# Designing an antibody Fv against a DUF967 domain protein

The target is a DUF967 domain protein from Agaricineae.

Target sequence: MSAFPPIEVLAKEPQTLVFQSFTADSAWILGGILRQLSLEHPQPVAIRITHANGQVLFSTYTRPGTNPDSESWIARKTASVFRWGTSTLHLGQKLREKGHKGDRLSETMVIDDSKYACHGGGFPIKVQGVEGVVAVAVISGLAQTEDHAIVVEGIKKYLREVEKREI

Starting Fv, numbered sequentially along each chain: VH: QVQLQQSGAELMKPGASVKISCKATGYDFKFSRTEWVKQRPGHGLEWIGEINLLKGLEHYNEKFKGKATFTADKSSNTAYMQLSSLTSEDSAVYYCARYDLPTITKMAYWGQGTSVTVSS VL: DIKMTQSPSSMYASLGERVTITCKASQDVYKDFNWFQQKPGKSPKTLIYRAKRLQDGVPSRFSGSGSGQDYSLTISSLEYEDMGIYYCLQYDDFLNTFGSGTKLEIK

The predicted pose of the binder on its target:
Amino acid sequence: MSAFPPIEVLAKEPQTLVFQSFTADSAWILGGILRQLSLEHPQPVAIRITHANGQVLFSTYTRPGTNPDSESWIARKTASVFRWGTSTLHLGQKLREKGHKGDRLSETMVIDDSKYACHGGGFPIKVQGVEGVVAVAVISGLAQTEDHAIVVEGIKKYLREVEKREI
Amino acid sequence: QVQLQQSGAELMKPGASVKISCKATGYDFKFSRTEWVKQRPGHGLEWIGEINLLKGLEHYNEKFKGKATFTADKSSNTAYMQLSSLTSEDSAVYYCARYDLPTITKMAYWGQGTSVTVSS
Amino acid sequence: DIKMTQSPSSMYASLGERVTITCKASQDVYKDFNWFQQKPGKSPKTLIYRAKRLQDGVPSRFSGSGSGQDYSLTISSLEYEDMGIYYCLQYDDFLNTFGSGTKLEIK
Repeated sequence: MSAFPPIEVLAKEPQTLVFQSFTADSAWILGGILRQLSLEHPQPVAIRITHANGQVLFSTYTRPGTNPDSESWIARKTASVFRWGTSTLHLGQKLREKGHKGDRLSETMVIDDSKYACHGGGFPIKVQGVEGVVAVAVISGLAQTEDHAIVVEGIKKYLREVEKREI
Repeated sequence: QVQLQQSGAELMKPGASVKISCKATGYDFKFSRTEWVKQRPGHGLEWIGEINLLKGLEHYNEKFKGKATFTADKSSNTAYMQLSSLTSEDSAVYYCARYDLPTITKMAYWGQGTSVTVSS
Repeated sequence: DIKMTQSPSSMYASLGERVTITCKASQDVYKDFNWFQQKPGKSPKTLIYRAKRLQDGVPSRFSGSGSGQDYSLTISSLEYEDMGIYYCLQYDDFLNTFGSGTKLEIK
């Protein structure tokens, strides 16, 4: 069961899925798309888009039945993306490629696992011509490969529909 | 309550141009694309193209490139389609519709239609 | 370009009958797929979006199903007000494509 995308694909996604601009209106549209895609699953899903300055641009839970652990997952995935500038699934796959389990960043570095995560569902929002990560989109509540697939699919749909990109 | 109000029927001569308006109320248009659709008697529905009100980006069905031109005025929540070099083939009812982007609902709301008749 | 094959082109059905209209796309459209109703002299009205989601205000006797290339609209028990022309639409690619329509007449 190799449900994980190839590491080369994961490494390229943040470089290719780049926005022309990203505002509060962009976050409303993207968050809505992410919610619609997440609703195809019966489980509750947490969705958050956080700006680099700490502002929450979008936040929702798709269904009842979540608990405060969802907030911890969101915070840890968000922190990882801002720190390393790539998807959280990519971080986990880098560990697995080195022969590690891929569940904790402390498998290869001295780090506080309570602050970071390497489970899929966190993805950087980068803007053309702007250095660094402008915002982070997080999906949390499903299997990590499904969380990652939803956020990537949602960004692709946004870029196709809003920016008319051929992706 | 979302409503799309189109401009009234037009009787035009061949070679002229016509501009159809589509004003919406009850919805913030920066979150939608405006779709344009042609319906001739006996020919069903045909997609002309769309304009993204947030980004101002246009996309045309190749068949209508050079025939249709889209514009929009965000301040009045109004989209426009201009048809140029009119011929009898352009006689049809033209609809606007809105793609609600956050809900991924294509053509969620429809205008009442604008009849264009081209005769000499 | 995605071709849409809608069938039947027309049909007659009785009140209370179960009615099914189909559309086939020439490639997968991944549920980017809608159904519309157009009554005589009126603009189209959206019935179903995202293949199976019922638009607000549409009676529950309408339902959509399908995935990939094959999609269906079902009216569980035909009502007199359901007479009209039904169209499908795919919007998975940049060129949006309507089906040719199905005229539904009662009796």

Every complex here is a computed model, and every binding outcome a prediction rather than a measurement.

(1) Heavy-chain F31R with light-chain R53A makes predicted affinity fall sharply. The phenylalanine lies against target D25, W28 and I29; arginine forms a salt bridge with D25 and keeps W28, but abandons hydrophobic I29. Alanine loses the hydrogen bonds to target Q36. Either loss could matter, and the starting design remains the incumbent.

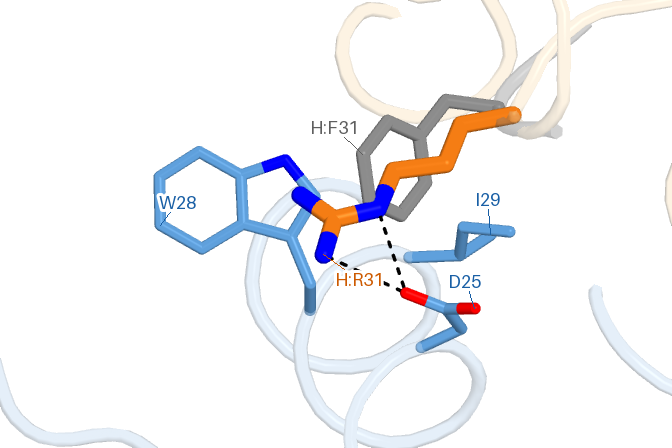
Heavy-chain F31R beside target D25, W28 and I29, with the old side chain gray, the new one orange and target residues blue. The close-ups each come from a single predicted structure, whose polar contacts are dashed; the text goes by what most predictions agree on, which may be fewer bonds.

(2) With heavy-chain K55H+H59W, the modelled interface deteriorates. The lysine hydrogen-bonds to target S21 and rests on V162, whereas the shorter histidine only grazes V162. Tryptophan preserves the contact with target K164, so lost reach at position 55 is the likelier cause.

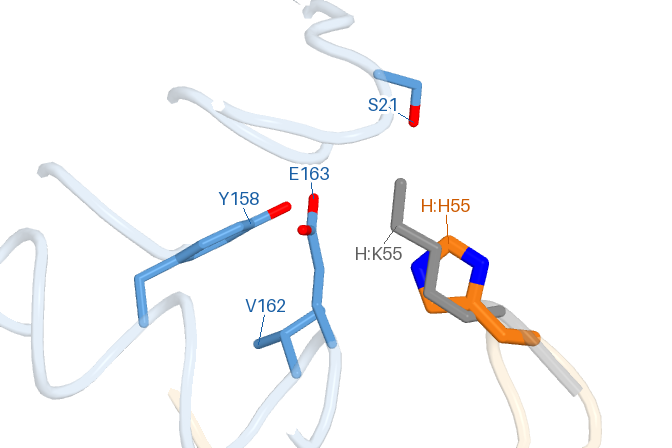
Heavy-chain K55H near target S21 and V162.

(3) Heavy-chain L54I with light-chain R53I leaves predicted affinity about level. Position 54 gives up only marginal contacts, while position 53 loses its hydrogen bonds to target Q36. A new salt bridge from light-chain K31 to target E40 may compensate. Neither mutation is kept.

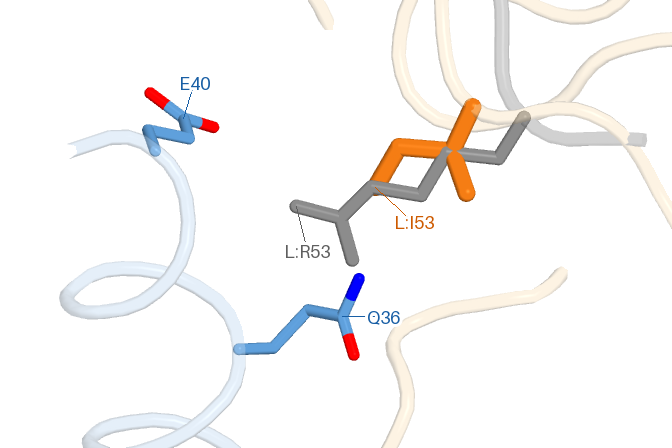
Light-chain R53I beside target Q36 and E40.

(4) Heavy-chain L57I+T103S makes predicted affinity rise, and this variant becomes the incumbent. Position 57 stops leaning on target K164, and serine skims target Q36 as threonine does. Two hydrogen bonds to the target backbone also disappear elsewhere, so the contacts do not explain the gain.

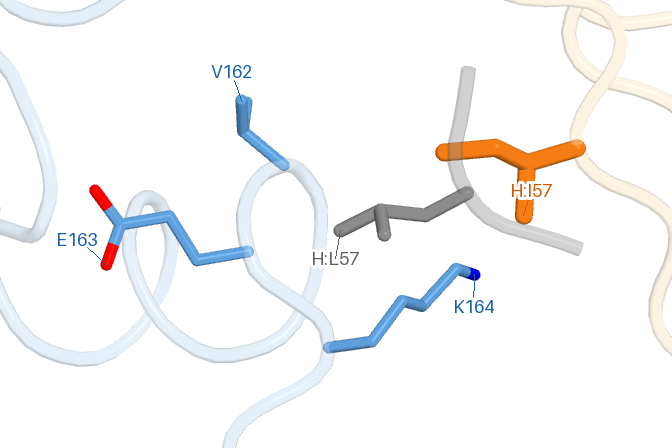
Heavy-chain L57I near target V162, E163 and K164.

(5) When heavy-chain I104V joins light-chain R53N+Y91G, the modelled interface deteriorates badly. Valine retains target I33, Q36 and K157 but misses L37. Asparagine drops the hydrogen bond to Q36, and glycine removes a ring bordering target K157 and E161. Shortening three side chains together may leave this region poorly supported.

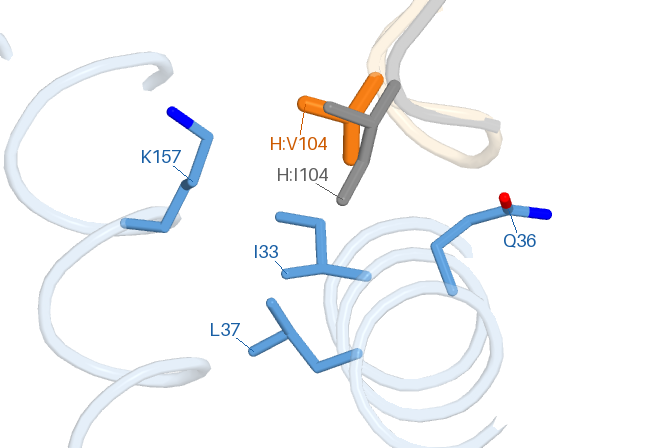
Heavy-chain I104V among target I33, Q36, L37 and K157.

(6) Heavy-chain E50D+I104F with light-chain R53E brings a steep fall in predicted affinity. Aspartate keeps the salt bridge to target K164, but the bulky phenylalanine trades target Q36 and L37 for E161. Glutamate at position 53 loses the Q36 hydrogen bond and sits near target E40. Poor fit and charge repulsion are both plausible causes.

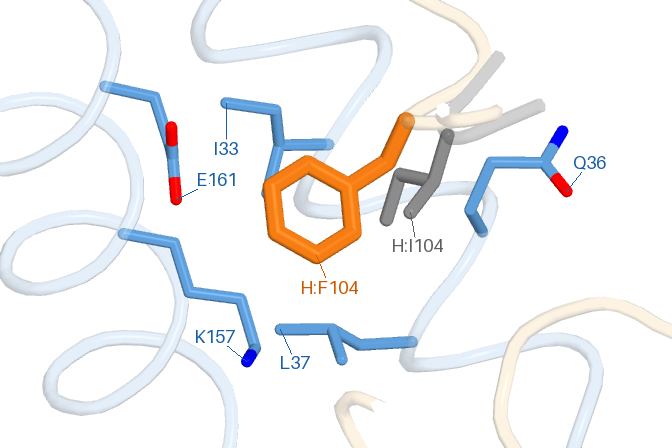
Heavy-chain I104F with target I33, Q36, L37, K157 and E161.

(7) With heavy-chain R33K+P102T and light-chain D92R, the modelled interface improves, and all three mutations enter the incumbent. Lysine preserves the salt bridge to target E161, while threonine stays against target I29 but loses a backbone hydrogen bond to I33. The new arginine pairs with target E153 despite nearby R160, and light-chain R53 gains a bridge to target E40. Better charge matching may underlie the shared gain.

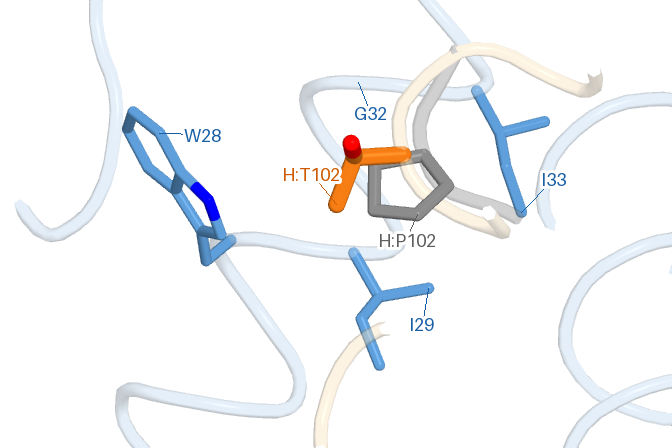
Heavy-chain P102T beside target W28, I29, G32 and I33.

(8) Combining heavy-chain L54T with light-chain D32Q+R53G causes a large fall in predicted affinity. Threonine loses leucine's contacts with target D25 and I29, and glutamine reduces the salt bridge with target K157 to a hydrogen bond. Glycine surrenders target Q36 and E40, and light-chain R50 also releases E40. These losses probably add up.

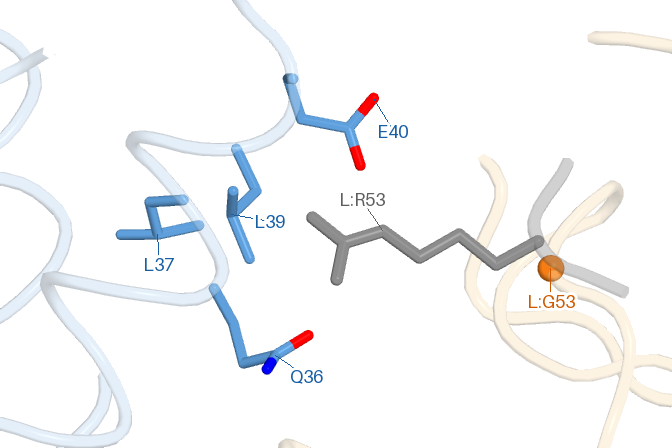
Light-chain R53G near target Q36 and E40.

(9) Light-chain D32E+R53L has little effect on predicted affinity, so the incumbent stays. Leucine also forfeits target Q36 and E40, but glutamate bridges to both target K157 and R160. The contrast with variant 8 suggests value in an acid at position 32, some bulk at 53, or the retained heavy-chain L54.

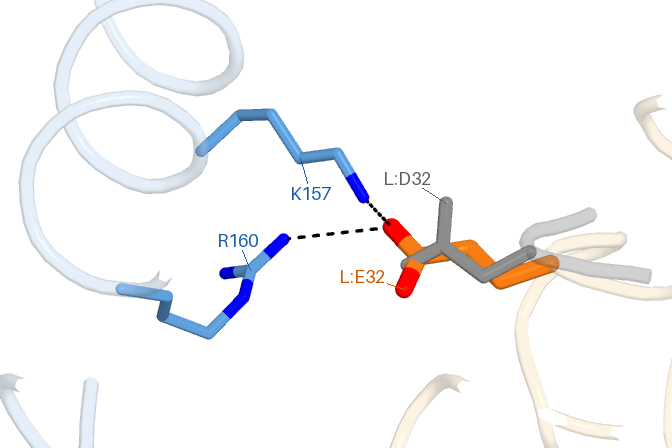
Light-chain D32E beside target K157 and R160.

(10) For heavy-chain Y99E+T102R with light-chain F94Y, predicted affinity holds steady. Arginine spreads across target W28, I29 and G32. However, glutamate replaces a hydrogen bond to target E161 with a like-charge encounter, and position 94 keeps target E166 while losing K164 and R165. Gains and losses may cancel, and nothing is carried forward.

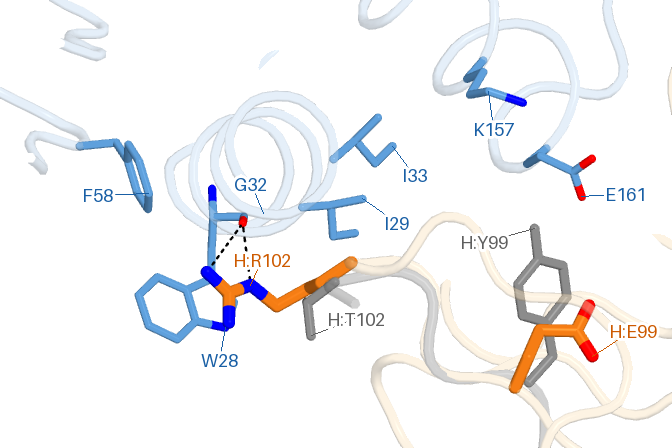
Heavy-chain Y99E+T102R with target W28, I29, G32 and E161.

(11) With heavy-chain Y99T+I104V and light-chain F94L, predicted affinity rises, giving a new incumbent. Position 99 lets go of target E161, which gains a salt bridge from heavy-chain K106. Valine nestles against target Q36, L37 and K157, and leucine adds target R160 to the existing K164, R165 and E166 contacts. No mutation can take sole credit, but I104V evidently is not harmful in every setting, despite variant 5.

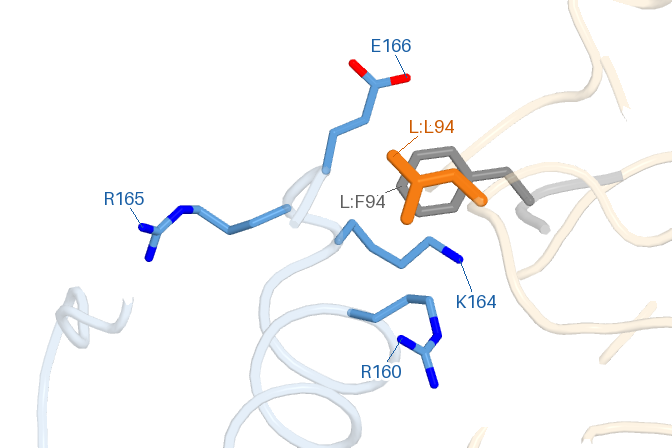
Light-chain F94L among target R160, K164, R165 and E166.

(12) Heavy-chain K33I with light-chain D93T leaves predicted affinity essentially unchanged and is set aside. Isoleucine exchanges the salt bridge and hydrogen bond to target E161 for simple packing, while threonine remains peripheral near target R160. Removing a positive charge beside target K164 may offset the lost bonds.

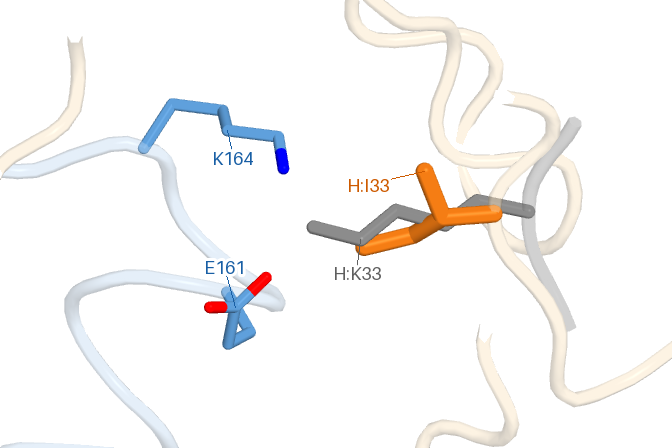
Heavy-chain K33I beside target E161 and K164.

(13) Under heavy-chain F31Q+L101T+V104I, the modelled interface deteriorates. Glutamine disengages from target D25, W28 and I29, threonine loses target I29 and V162, and isoleucine misses target L37. Heavy-chain K30 also loses its bridge to D25. As in variant 1, reduced hydrophobic cover around I29 is a likely contributor.

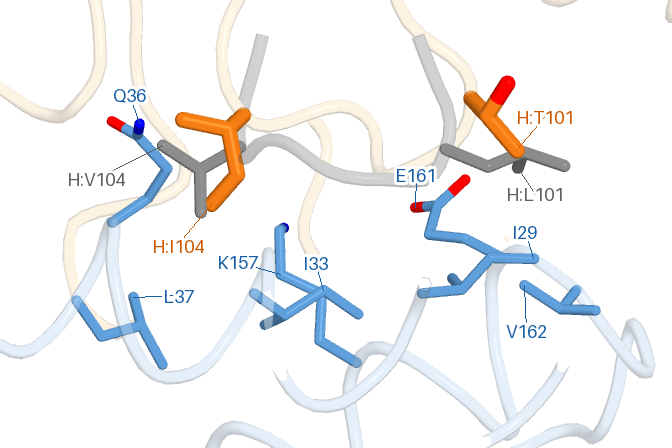
Heavy-chain L101T+V104I with target I29, Q36, L37, K157, E161 and V162.

(14) Light-chain Y91I+R92P roughly matches the incumbent in predicted affinity without replacing it. Position 91 stays at the fringe of the interface. Proline still touches target R160 but cannot donate the backbone hydrogen bond to it or pair with target E153. Light-chain R50 picks up E153, perhaps covering the loss.

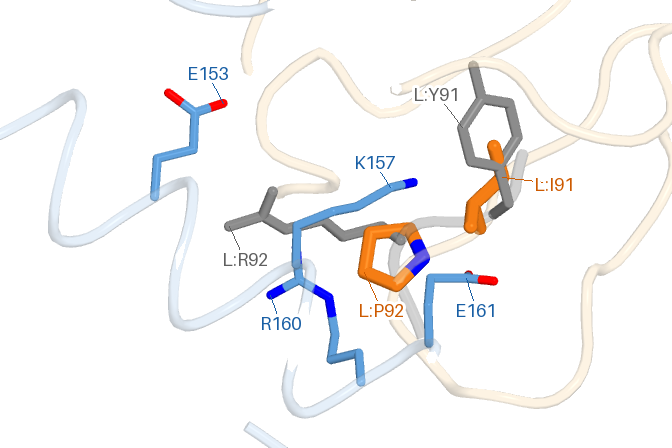
Light-chain Y91I+R92P near target E153, K157, R160 and E161.

(15) With heavy-chain S103Y+V104Q and light-chain R50Y, predicted affinity falls. Tyrosine at 103 merely brushes target Q36. Glutamine shifts from target L37 and K157 toward I33, and heavy-chain T102 loses its hold on target I29 and I33. Position 50 swaps its salt bridge with target E40 for packing. Either the rearranged loop contacts or the lost charge could be responsible.

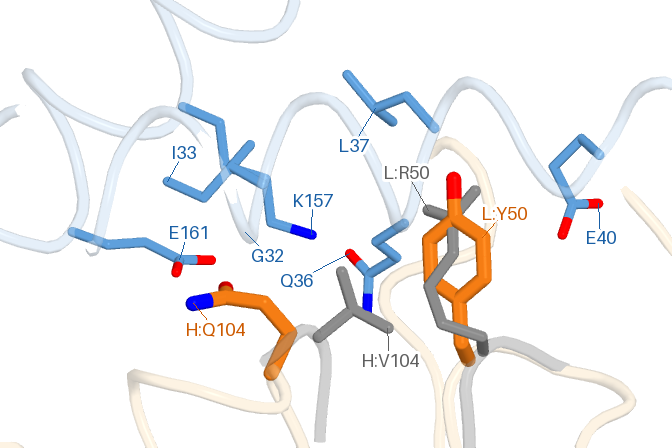
Heavy-chain V104Q and light-chain R50Y near target I33, Q36, L37 and E40, with the old binder laid onto the new pose.

(16) Heavy-chain H59N+V104P makes no clear difference to predicted affinity, and the incumbent stands. Asparagine stays against target K164, although heavy-chain E50 loses its salt bridge there. Proline meets target Q36, L37 and K157 just as valine does, suggesting that another compact, nonpolar residue can fill this spot.

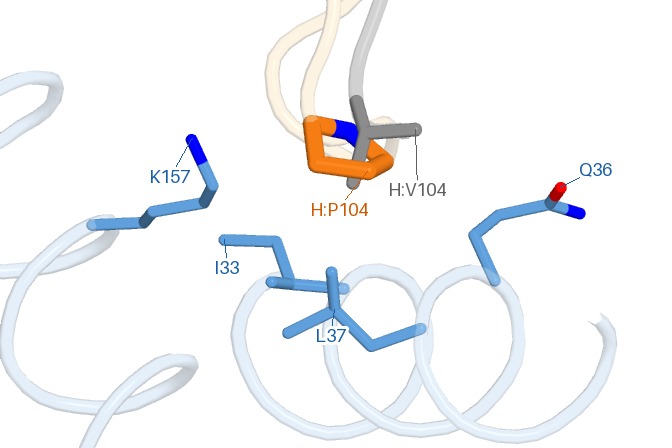
Heavy-chain V104P among target I33, Q36, L37 and K157.

(17) Given heavy-chain V104H and light-chain R92Y, the modelled interface deteriorates severely. Histidine leaves target L37 and K157 for I29, G32 and I33, where heavy-chain T102 loses its contacts. Tyrosine drops the bridge to target E153. Variant 14 tolerates that loss, which points toward the histidine, although here no replacement bridge appears.

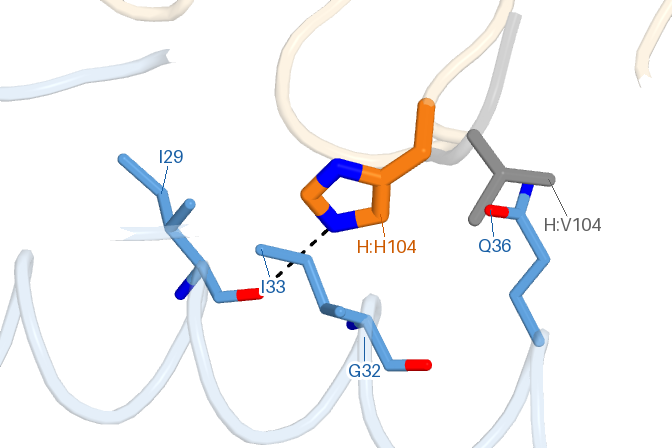
Heavy-chain V104H near target I29, G32, I33 and Q36, with the old binder superimposed on the new pose.

The best design overall is variant 11, with predicted affinity far above that of the start. It carries heavy-chain R33K+L57I+Y99T+P102T+T103S+I104V and light-chain D92R+F94L.

Final Fv: VH: QVQLQQSGAELMKPGASVKISCKATGYDFKFSKTEWVKQRPGHGLEWIGEINLLKGIEHYNEKFKGKATFTADKSSNTAYMQLSSLTSEDSAVYYCARTDLTSVTKMAYWGQGTSVTVSS VL: DIKMTQSPSSMYASLGERVTITCKASQDVYKDFNWFQQKPGKSPKTLIYRAKRLQDGVPSRFSGSGSGQDYSLTISSLEYEDMGIYYCLQYRDLLNTFGSGTKLEIK

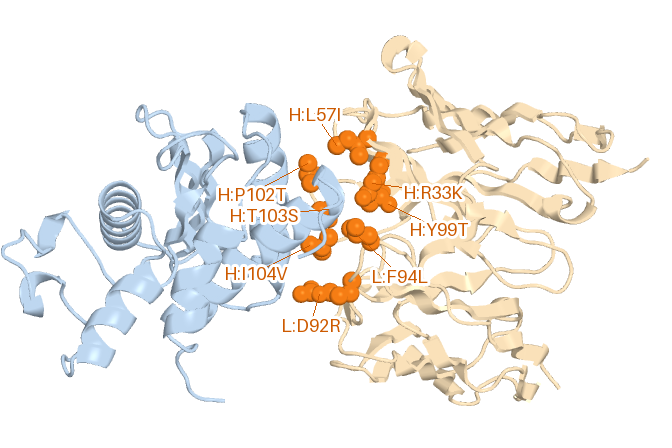
The whole final complex, with the target pale blue, the binder pale orange and side chains that differ from the start as orange spheres.

What this target wants from a binder has to be inferred, because every variant combines mutations. The predictions favor hydrophobic cover on its helices: an aromatic ring at heavy-chain 31 against target W28 and I29, and leucine at heavy-chain 101 spanning target I29 and V162. Heavy-chain 104 suits a compact, nonpolar residue such as valine or proline beside target Q36, L37 and K157. Leucine at light-chain 94 fits along target R160 and K164 to E166, while lysine at heavy-chain 55 reaches target S21.

Around these contacts, the predictions favor complementary charge. Lysines at heavy-chain 30 and 106 face target D25 and E161, respectively. Basic residues at light-chain 31, 50 and 53 surround target E40, arginine at light-chain 92 meets target E153, and an acid at light-chain 32 pairs with target K157 and R160. Individual salt bridges appear replaceable when a neighbor serves the same partner.

The predictions disfavor polar replacements at heavy-chain 31 or 101, aromatic or polar residues at heavy-chain 104, and small or acidic residues at light-chain 53, where leucine and isoleucine are tolerated even without arginine's bonds.